# Reworking a minibinder against an HxlR-type protein

The target is a bacterial HTH hxlR-type domain-containing protein.

Target sequence: MFQSGGESDMKKAVGCPVETTLRVIGGRWKVLVIHHLLEGPRRFGELGRALAGVSARTLAKQLRELEADGVVDRAVLRAVPPMVEYSLTAEGRKLTPILLAMHEWGEAYEREEASRRRAIRPEYAAPVRLDQRRRGPETPKTPEGVAAPGSSV

Starting binder: DEDEEDRRYRREFERNMRYLRRQLRRNPNPRIRRKLRRKMMRLRRMFERFPEDGEPEEALYAFWDDDDFDD

Predicted starting complex, target first:
């Protein structure tokens, strides 16, 4: 990417804009919360169950901070019994392309890790050549660093 | 103030317990009444573990979001 017309120091303000994003969504839990909210509103308990290992105290703190930063809305549907839903604000939804990219990168990375740990299994090897019809009695026995994510869960 | 926060938490528990007791009185179905009594026992246990288990309000959110009761 070119920074055409930029000044000699690129006119970076206090902190790179990426740094601004990190201040708002940084840390392990906030990104994961936002990621789940991309799919729609969630109850507090739903988020707690989706985020393995998060304590209720930690989750509450993350949500309060995201709300204070204008990324997440909290809707109180009913006071007793309390029913609250968390959702992304319009501002929070602008993070969507970023979170989707992080998710895609993470998925690919995890598949590569899994392949390195397991012995290469030819039946899981990605179809490297979609044109391979009737390639004689080829067995995919030349396992080359398996990128085997073609399979679903 | 911690004392005021503790009193607010107890009032929230009392409010939620009163709601469950009202539901119990209004529901003649024995299966639902049994589920309500189990829910009341769990709420009491949660209150007895405060403050060790988290933020008071969000603990109630998690309690009511427990799918066990809805199934």
């Amino acid at each position: 990417m070119f920074q055409s017309g930029g000044e000699s120091d690129m006119k970076k303000a206090v902190g790179c804009p990426v740094e601004t994003t990190l201040r708002v969504i940084g840390g392990r839990w906030k990104v994961l919360v936002i990621h789940h909210l991309l799919e729609g509103p969630r109850r507090f308990g739903e988020l707690g169950r989706a985020l393995a290992g998060v304590s209720a105290r930690t989750l509450a703190k993350q949500l309060r901070e995201l709300e204070a930063d204008g990324v997440v809305d909290r809707a109180v549907l009913r006071a007793v019994p309390p029913m609250v839903e968390y959702s992304l604000t319009a501002e929070g939804r602008k993070l969507t392309p970023i979170l989707l990219a992080m998710h895609e990168w993470g998925e690919a990375y995890e598949r590569e890790e899994a392949s390195r740990r397991r012995a290469i299994r030819p039946e899981y090897a990605a179809p490297v050549r979609l044109d391979q019809r009737r390639r004689g009695p080829e067995t995919p026995k030349t396992p080359e660093g398996v990128a085997a994510p073609g399979s679903s869960v | 103030d911690e004392d005021e926060e503790d009193r607010r938490y107890r009032r929230e528990f009392e409010r939620n317990m009163r709601y469950l007791r009202r539901q119990l009185r209004r529901n003649p179905n024995p299966r639902i009444r049994r589920k309500l009594r189990r829910k009341m026992m769990r709420l009491r246990r949660m209150f007895e573990r405060f403050p060790e288990d988290g933020e008071p309000e969000e603990a109630l959110y998690a309690f009511w979001d427990d799918d066990d009761f809805d199934d």

Nothing here has been measured: every structure and every effect on binding is a prediction.

## The aromatic patch

The first variant is Y19R/Y61A/W64H. The binder's Tyr19 and Trp64 lie against the target's Val80–Pro82 loop, while its Tyr61 touches target Phe44, Pro82 and Val84 and hydrogen-bonds to Arg74. As a result of these mutations, predicted affinity is lost, and the template stays. No reliable complex emerges, probably because large rings suit this nonpolar patch better than charged, tiny or more polar replacements.

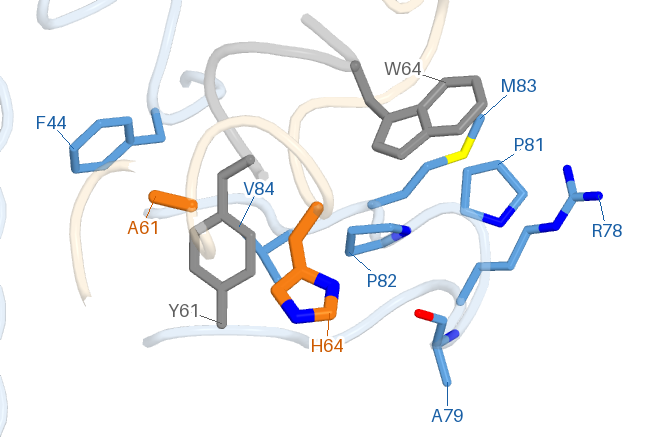
Y61A and W64H, overlaid on the earlier pose near target Phe44, Pro81, Pro82 and Val84, with old side chains gray, new ones orange and target residues blue. Dashes in these pictures mark polar contacts in a single prediction; a bond that most other predictions lack is treated as absent in the text.

Y19W/P51D enlarges the ring beside target Val80 and Pro81 and replaces a loop proline that has no lasting contact. With these changes, the binder is predicted to bind about as before, so neither is kept. Trp19 covers the same residues and Asp51 forms a salt bridge with target Arg57, to no clear net benefit.

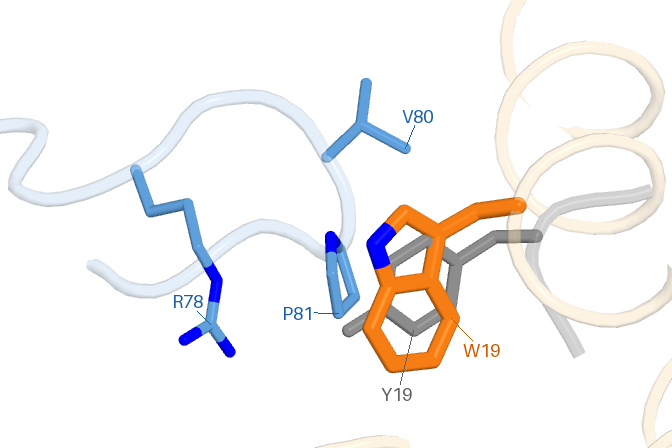
Y19W beside target Arg78, Val80 and Pro81.

## The acidic contacts and their neighbors

In E12L/E57V/D65E, both glutamates being replaced lack steady contacts. Asp65, just past the binder's third helix, pairs with target Arg43 and hydrogen-bonds to Arg49 and the backbone of Phe44 and Gly45. Predicted binding, given these mutations, rises, and this becomes the template.

Glu65 keeps the bonds to the target's Phe44 and Gly45 backbone, Val57 grazes target Arg64, and Leu12 finds no partner. The pose shifts, linking binder Glu5 to target Arg64, Arg15 to the target's Ala79 backbone, and Gly54 to target Arg57. This reseating may explain the gain, though no single mutation can claim it.

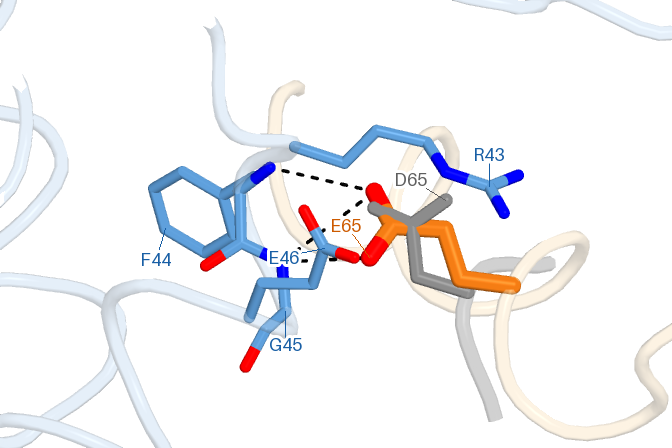
D65E with target Arg43, Phe44, Gly45 and Glu46.

E5V/R15A/W64F alters the first-helix residues bonded to target Arg64 and Ala79, along with the ring on target Pro81 and Pro82. The predicted consequence is weakened binding, and the template stands. Phe64 still covers the prolines, but Val5 loses contact and Ala15 only brushes target Val80. The pose moves, leaving binder Arg8 near target Arg74. The lost salt bridge and this meeting of positive charges are plausible causes.

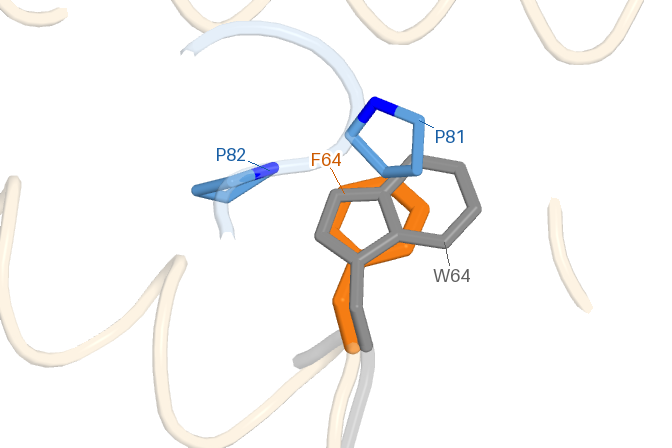
W64F at target Pro81 and Pro82, with the old binder overlaid on the new pose.

Next comes E58D/F69H. Glu58, in the third helix, rests against target Phe44 and Ala60 and pairs with Arg64, while the tail's Phe69 has no regular partner. The variant's modelled engagement likely fades sharply, and it is dropped. No dependable pose is found. Aspartate keeps the charge but is a carbon shorter, so it may be unable to both pack and reach the arginine.

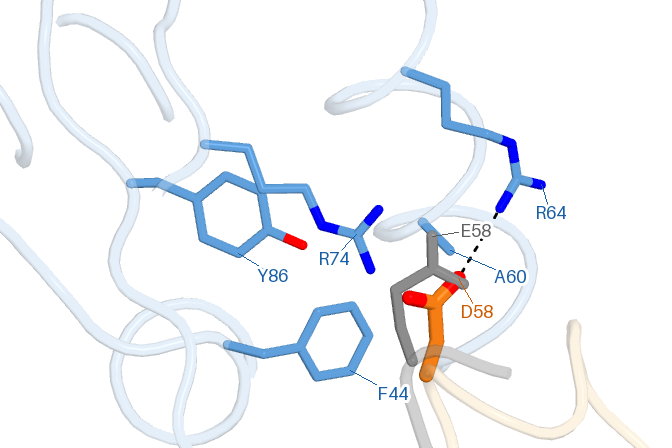
E58D among target Phe44, Ala60, Arg64 and Arg74.

R8E/F63L/W64F changes Arg8 and Phe63, neither in steady contact, plus the tryptophan on target Pro81 and Pro82. One would expect this variant to bind more tightly than the template, which it replaces. Glu8 forms a salt bridge with target Arg74, Phe64 keeps the proline contacts, and Leu63 stays off the interface. Binder Arg15 and Asn16 settle against target Val80 and Pro82, respectively. Putting an acid opposite an arginine is the most appealing explanation, although it is not tested alone.

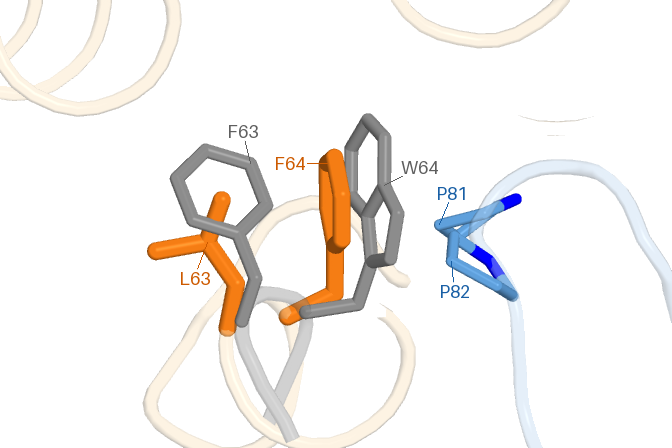
W64F and F63L, shown with target Pro81 and Pro82.

## The loops flanking the third helix

D1S/F47Y/E65Y combines two positions outside the interface with Glu65, which by now touches target Arg43, hydrogen-bonds to the backbone of Phe44, Gly45 and Glu46, and pairs with Arg49. As a result, much of the predicted affinity is lost, and the variant is set aside.

Ser1 and Tyr47 make no steady contacts. Tyr65 keeps touching target Arg43 and reaches Arg78, Pro81, Pro82 and Met83, while binder Asp68 takes over Arg49. These additions apparently cannot replace a carboxylate at the start of a target helix, where exposed backbone NH groups welcome negative charge.

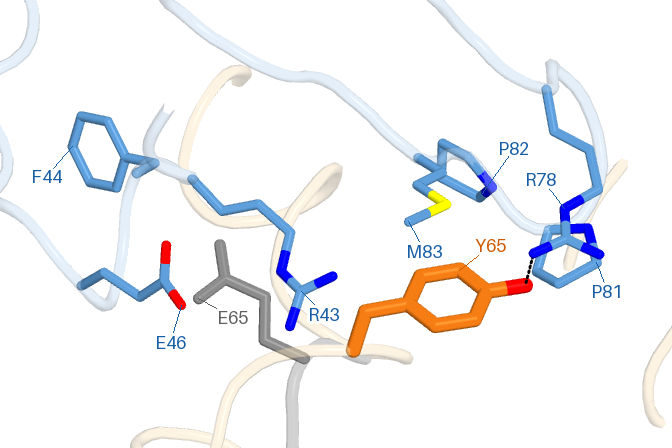
E65Y with target Arg43, Phe44, Arg78, Pro81, Pro82 and Met83.

G54S/A59R replaces a loop glycine whose backbone bonds to target Arg57 and a helical alanine that skims target Phe44 and Ala56. So modified, the binder is predicted to bind far less readily, and the template is unchanged. Ser54 touches target Arg57 without the hydrogen bond, and Arg59 just grazes target Ala56. Binder Glu5 and Glu8 lose their salt bridges as Glu55 and Glu58 gain new ones. The added bulk may disturb how the binder sits.

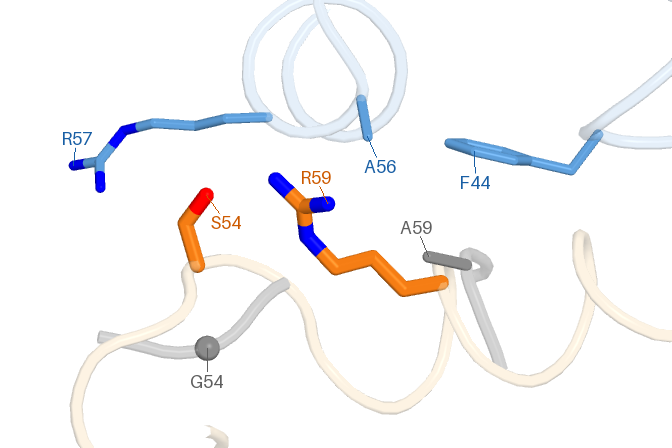
A59R and G54S near target Phe44, Ala56 and Arg57.

E5V/E65K swaps out the acids paired with target Arg64 and Arg49. Computed binding, given this pair, drops steeply, so neither carries forward. The complex has no trustworthy pose. Lysine would bring positive charge to a site lined with arginines and backbone NH groups, and valine cannot form a salt bridge.

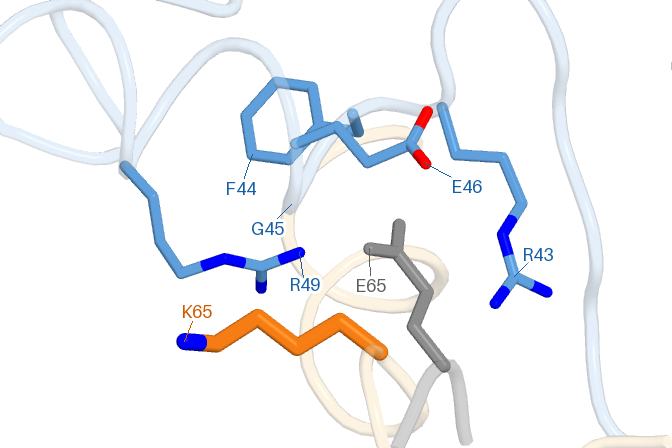
E65K with target Arg43, Phe44, Gly45, Glu46 and Arg49.

R15H/N16K/E65A changes that same Glu65 and two first-helix residues: Arg15 touches target Val80, and Asn16 bonds to the target's Ala79 backbone while touching Val80 and Pro82. The expected consequence is greatly weakened binding, and the template holds. The binder cannot be placed with confidence. Alanine has no side-chain hydrogen bonds to offer, and lysine may fit poorly in the asparagine's place.

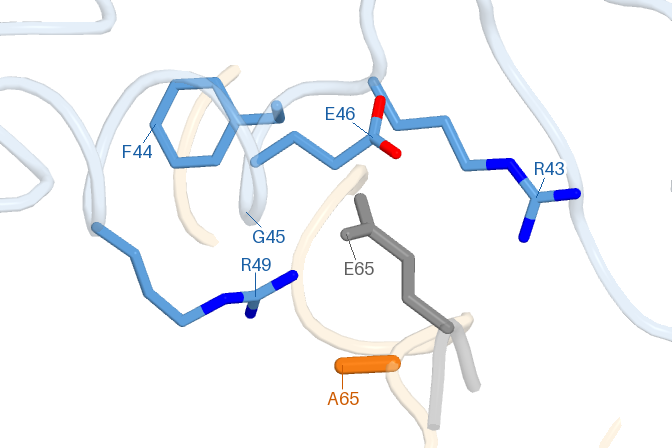
E65A, overlaid on the earlier pose, beside target Arg43, Phe44, Gly45, Glu46 and Arg49.

R15M/G54D/P56W alters the contact with target Val80, the glycine bonded to target Arg57, and a proline nestled against target Ala56, Arg57 and Ala60. Predicted engagement falls away sharply, and the variant is discarded. With no credible pose, the cause is uncertain, but the loop may need glycine's flexibility and proline's compact ring to lie against the target helix.

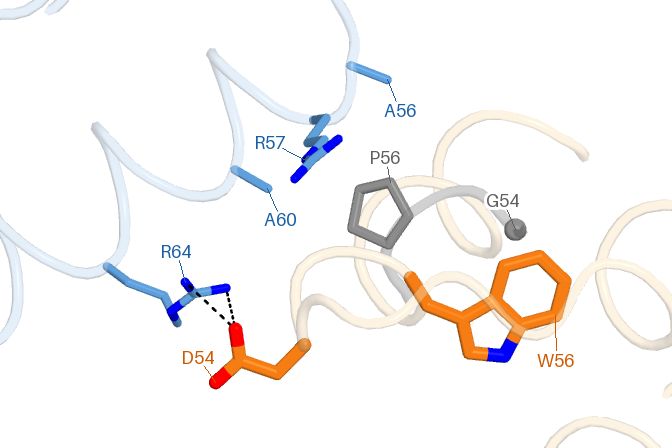
P56W and G54D by target Ala56, Arg57, Ala60 and Arg64.

## Around the target's proline loop

L60E/D70S replaces a third-helix leucine that lightly touches target Pro82 and a tail aspartate with no stable contact. One would expect it to bind much more weakly than the template, which remains. No convincing complex forms. Such sparse contacts do not explain so large a loss, though the leucine may also support the binder's own fold.

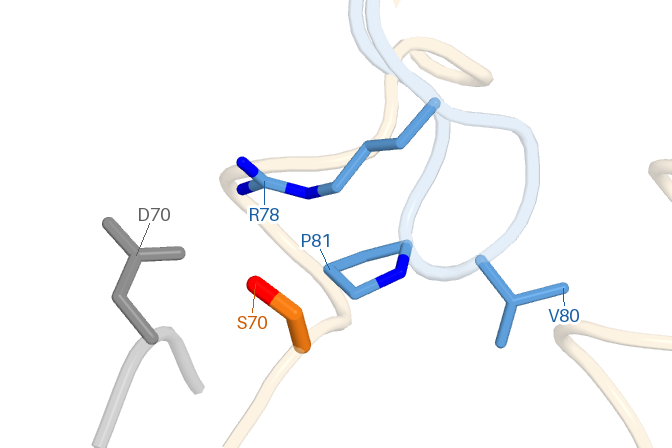
D70S, overlaid on the earlier pose, with target Arg78, Val80 and Pro81.

E8Y/Y19F/L60S changes the acid paired with target Arg74, the ring on target Val80 and Pro81, and that same leucine. As a result, predicted affinity is largely lost, and none is retained. The pose is again unresolved. Phenylalanine is a mild change, so suspicion falls more on the missing charge at binder position 8 and another polar residue at 60.

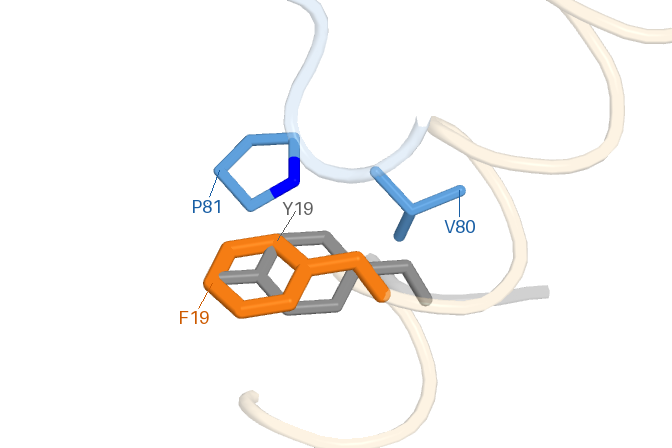
Y19F, overlaid on the earlier pose, next to target Val80 and Pro81.

N16I/E58F/Y61V replaces the asparagine bonded to target Ala79, the glutamate paired with target Arg64, and a tyrosine now spread across target Val76, Pro82, Met83 and Val84. Carrying these, the binder is predicted to bind far less readily, and the template stays. No pose is well supported. The new side chains can supply neither the hydrogen bond nor the salt bridge, and valine probably covers too little surface.

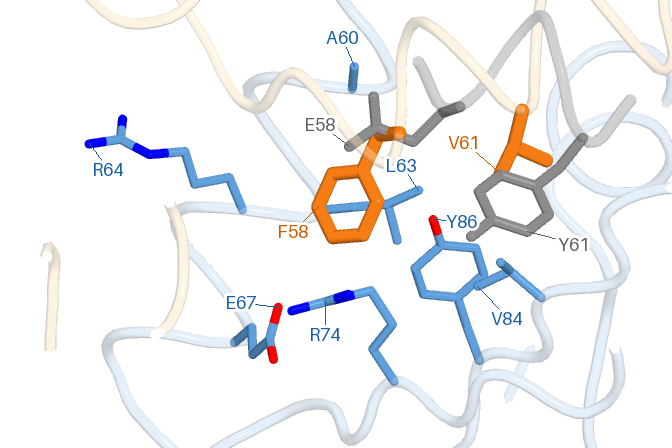
E58F and Y61V with target Ala60, Arg64, Arg74, Val84 and Tyr86.

N16Y/E65M/D70N revisits the asparagine at target Ala79, the glutamate at the target's Phe44–Glu46 backbone, and the free tail aspartate. Modelled binding, given these mutations, drops heavily, and they are left behind. The binder's placement is unreliable. Methionine has roughly glutamate's reach without its charge, again suggesting that the carboxylate matters, and tyrosine may be too bulky at position 16.

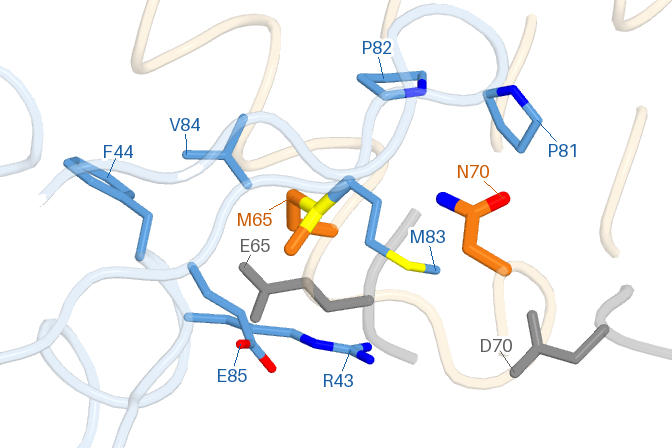
E65M and D70N near target Arg43, Phe44, Pro81, Pro82 and Met83.

## The first two helices

R15L/Y19W changes neighbors on one face of the first helix: Arg15 touches target Val80, and Tyr19 touches Val80 and Pro81. The predicted consequence is strengthened binding, and this is the new template. Leu15 and Trp19 keep the same partners, so the gain plausibly comes from a better nonpolar match. Y19W made no clear difference alongside P51D, which hints that leucine or the pairing matters, although the template differed then.

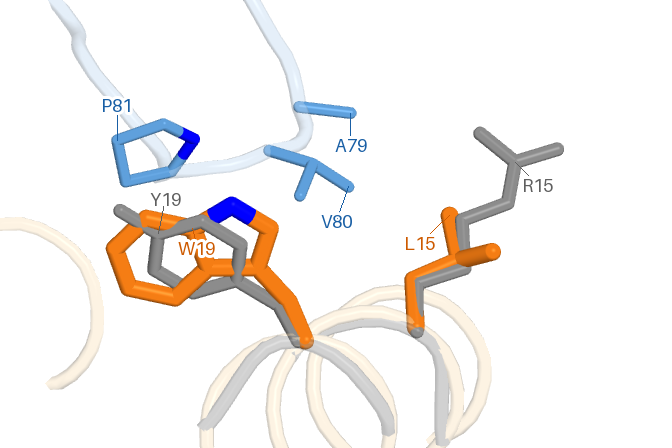
Y19W and R15L beside target Ala79, Val80 and Pro81.

Q23E/R42K/R45E changes one residue in the first helix and two in the second, none in steady contact with the target. Predicted engagement likely remains level, and the template is kept. The replacements also stay clear of the target, which probably explains the lack of effect.

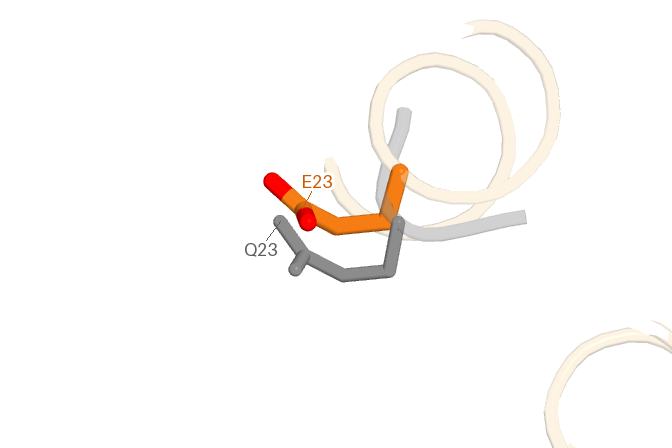
Q23E, with no target residue close enough to be drawn.

## What this target wants

The best design is the R15L/Y19W variant, which differs from the start by R8E/E12L/R15L/Y19W/E57V/F63L/W64F/D65E. It has a confidently modelled interface and is predicted to bind far better than the starting binder.

Final binder: DEDEEDREYRRLFELNMRWLRRQLRRNPNPRIRRKLRRKMMRLRRMFERFPEDGEPVEALYALFEDDDFDD

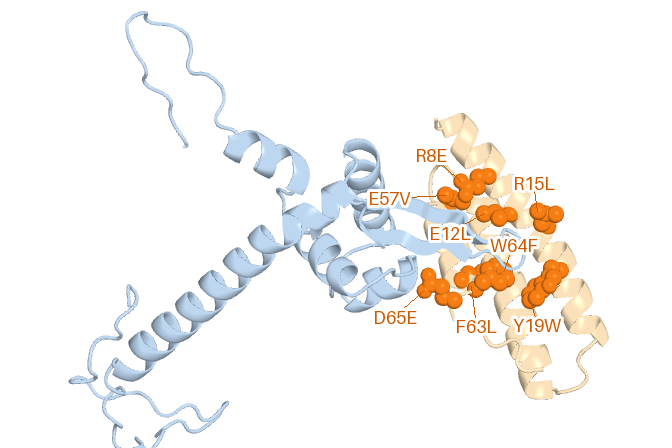
The final complex, with the target pale blue, the binder pale orange and side chains that differ from the start as orange spheres.

The predictions favor nonpolar cover for the target's Ala79–Val84 stretch: leucines at binder positions 12, 15 and 60, and aromatic rings at 19, 61 and 64. Among them, Asn16 supplies a hydrogen bond to the target's Ala79 backbone.

They also favor acids facing the target's arginines. Binder Glu5 and Glu58 meet target Arg64, and Glu8 meets target Arg74. Binder Glu65 pairs with target Arg49 and caps the Phe44–Glu46 backbone, and every variant without an acid at 65 fares far worse. Compact residues, the binder's Gly54 and Pro56, appear to suit the target helix around Arg57.

Most mutations come in groups, so individual roles remain inferences. Still, the predictions argue against removing those acids, shortening Glu58, replacing Asn16, shrinking Tyr61, making position 60 polar, or crowding positions 54, 56 and 59.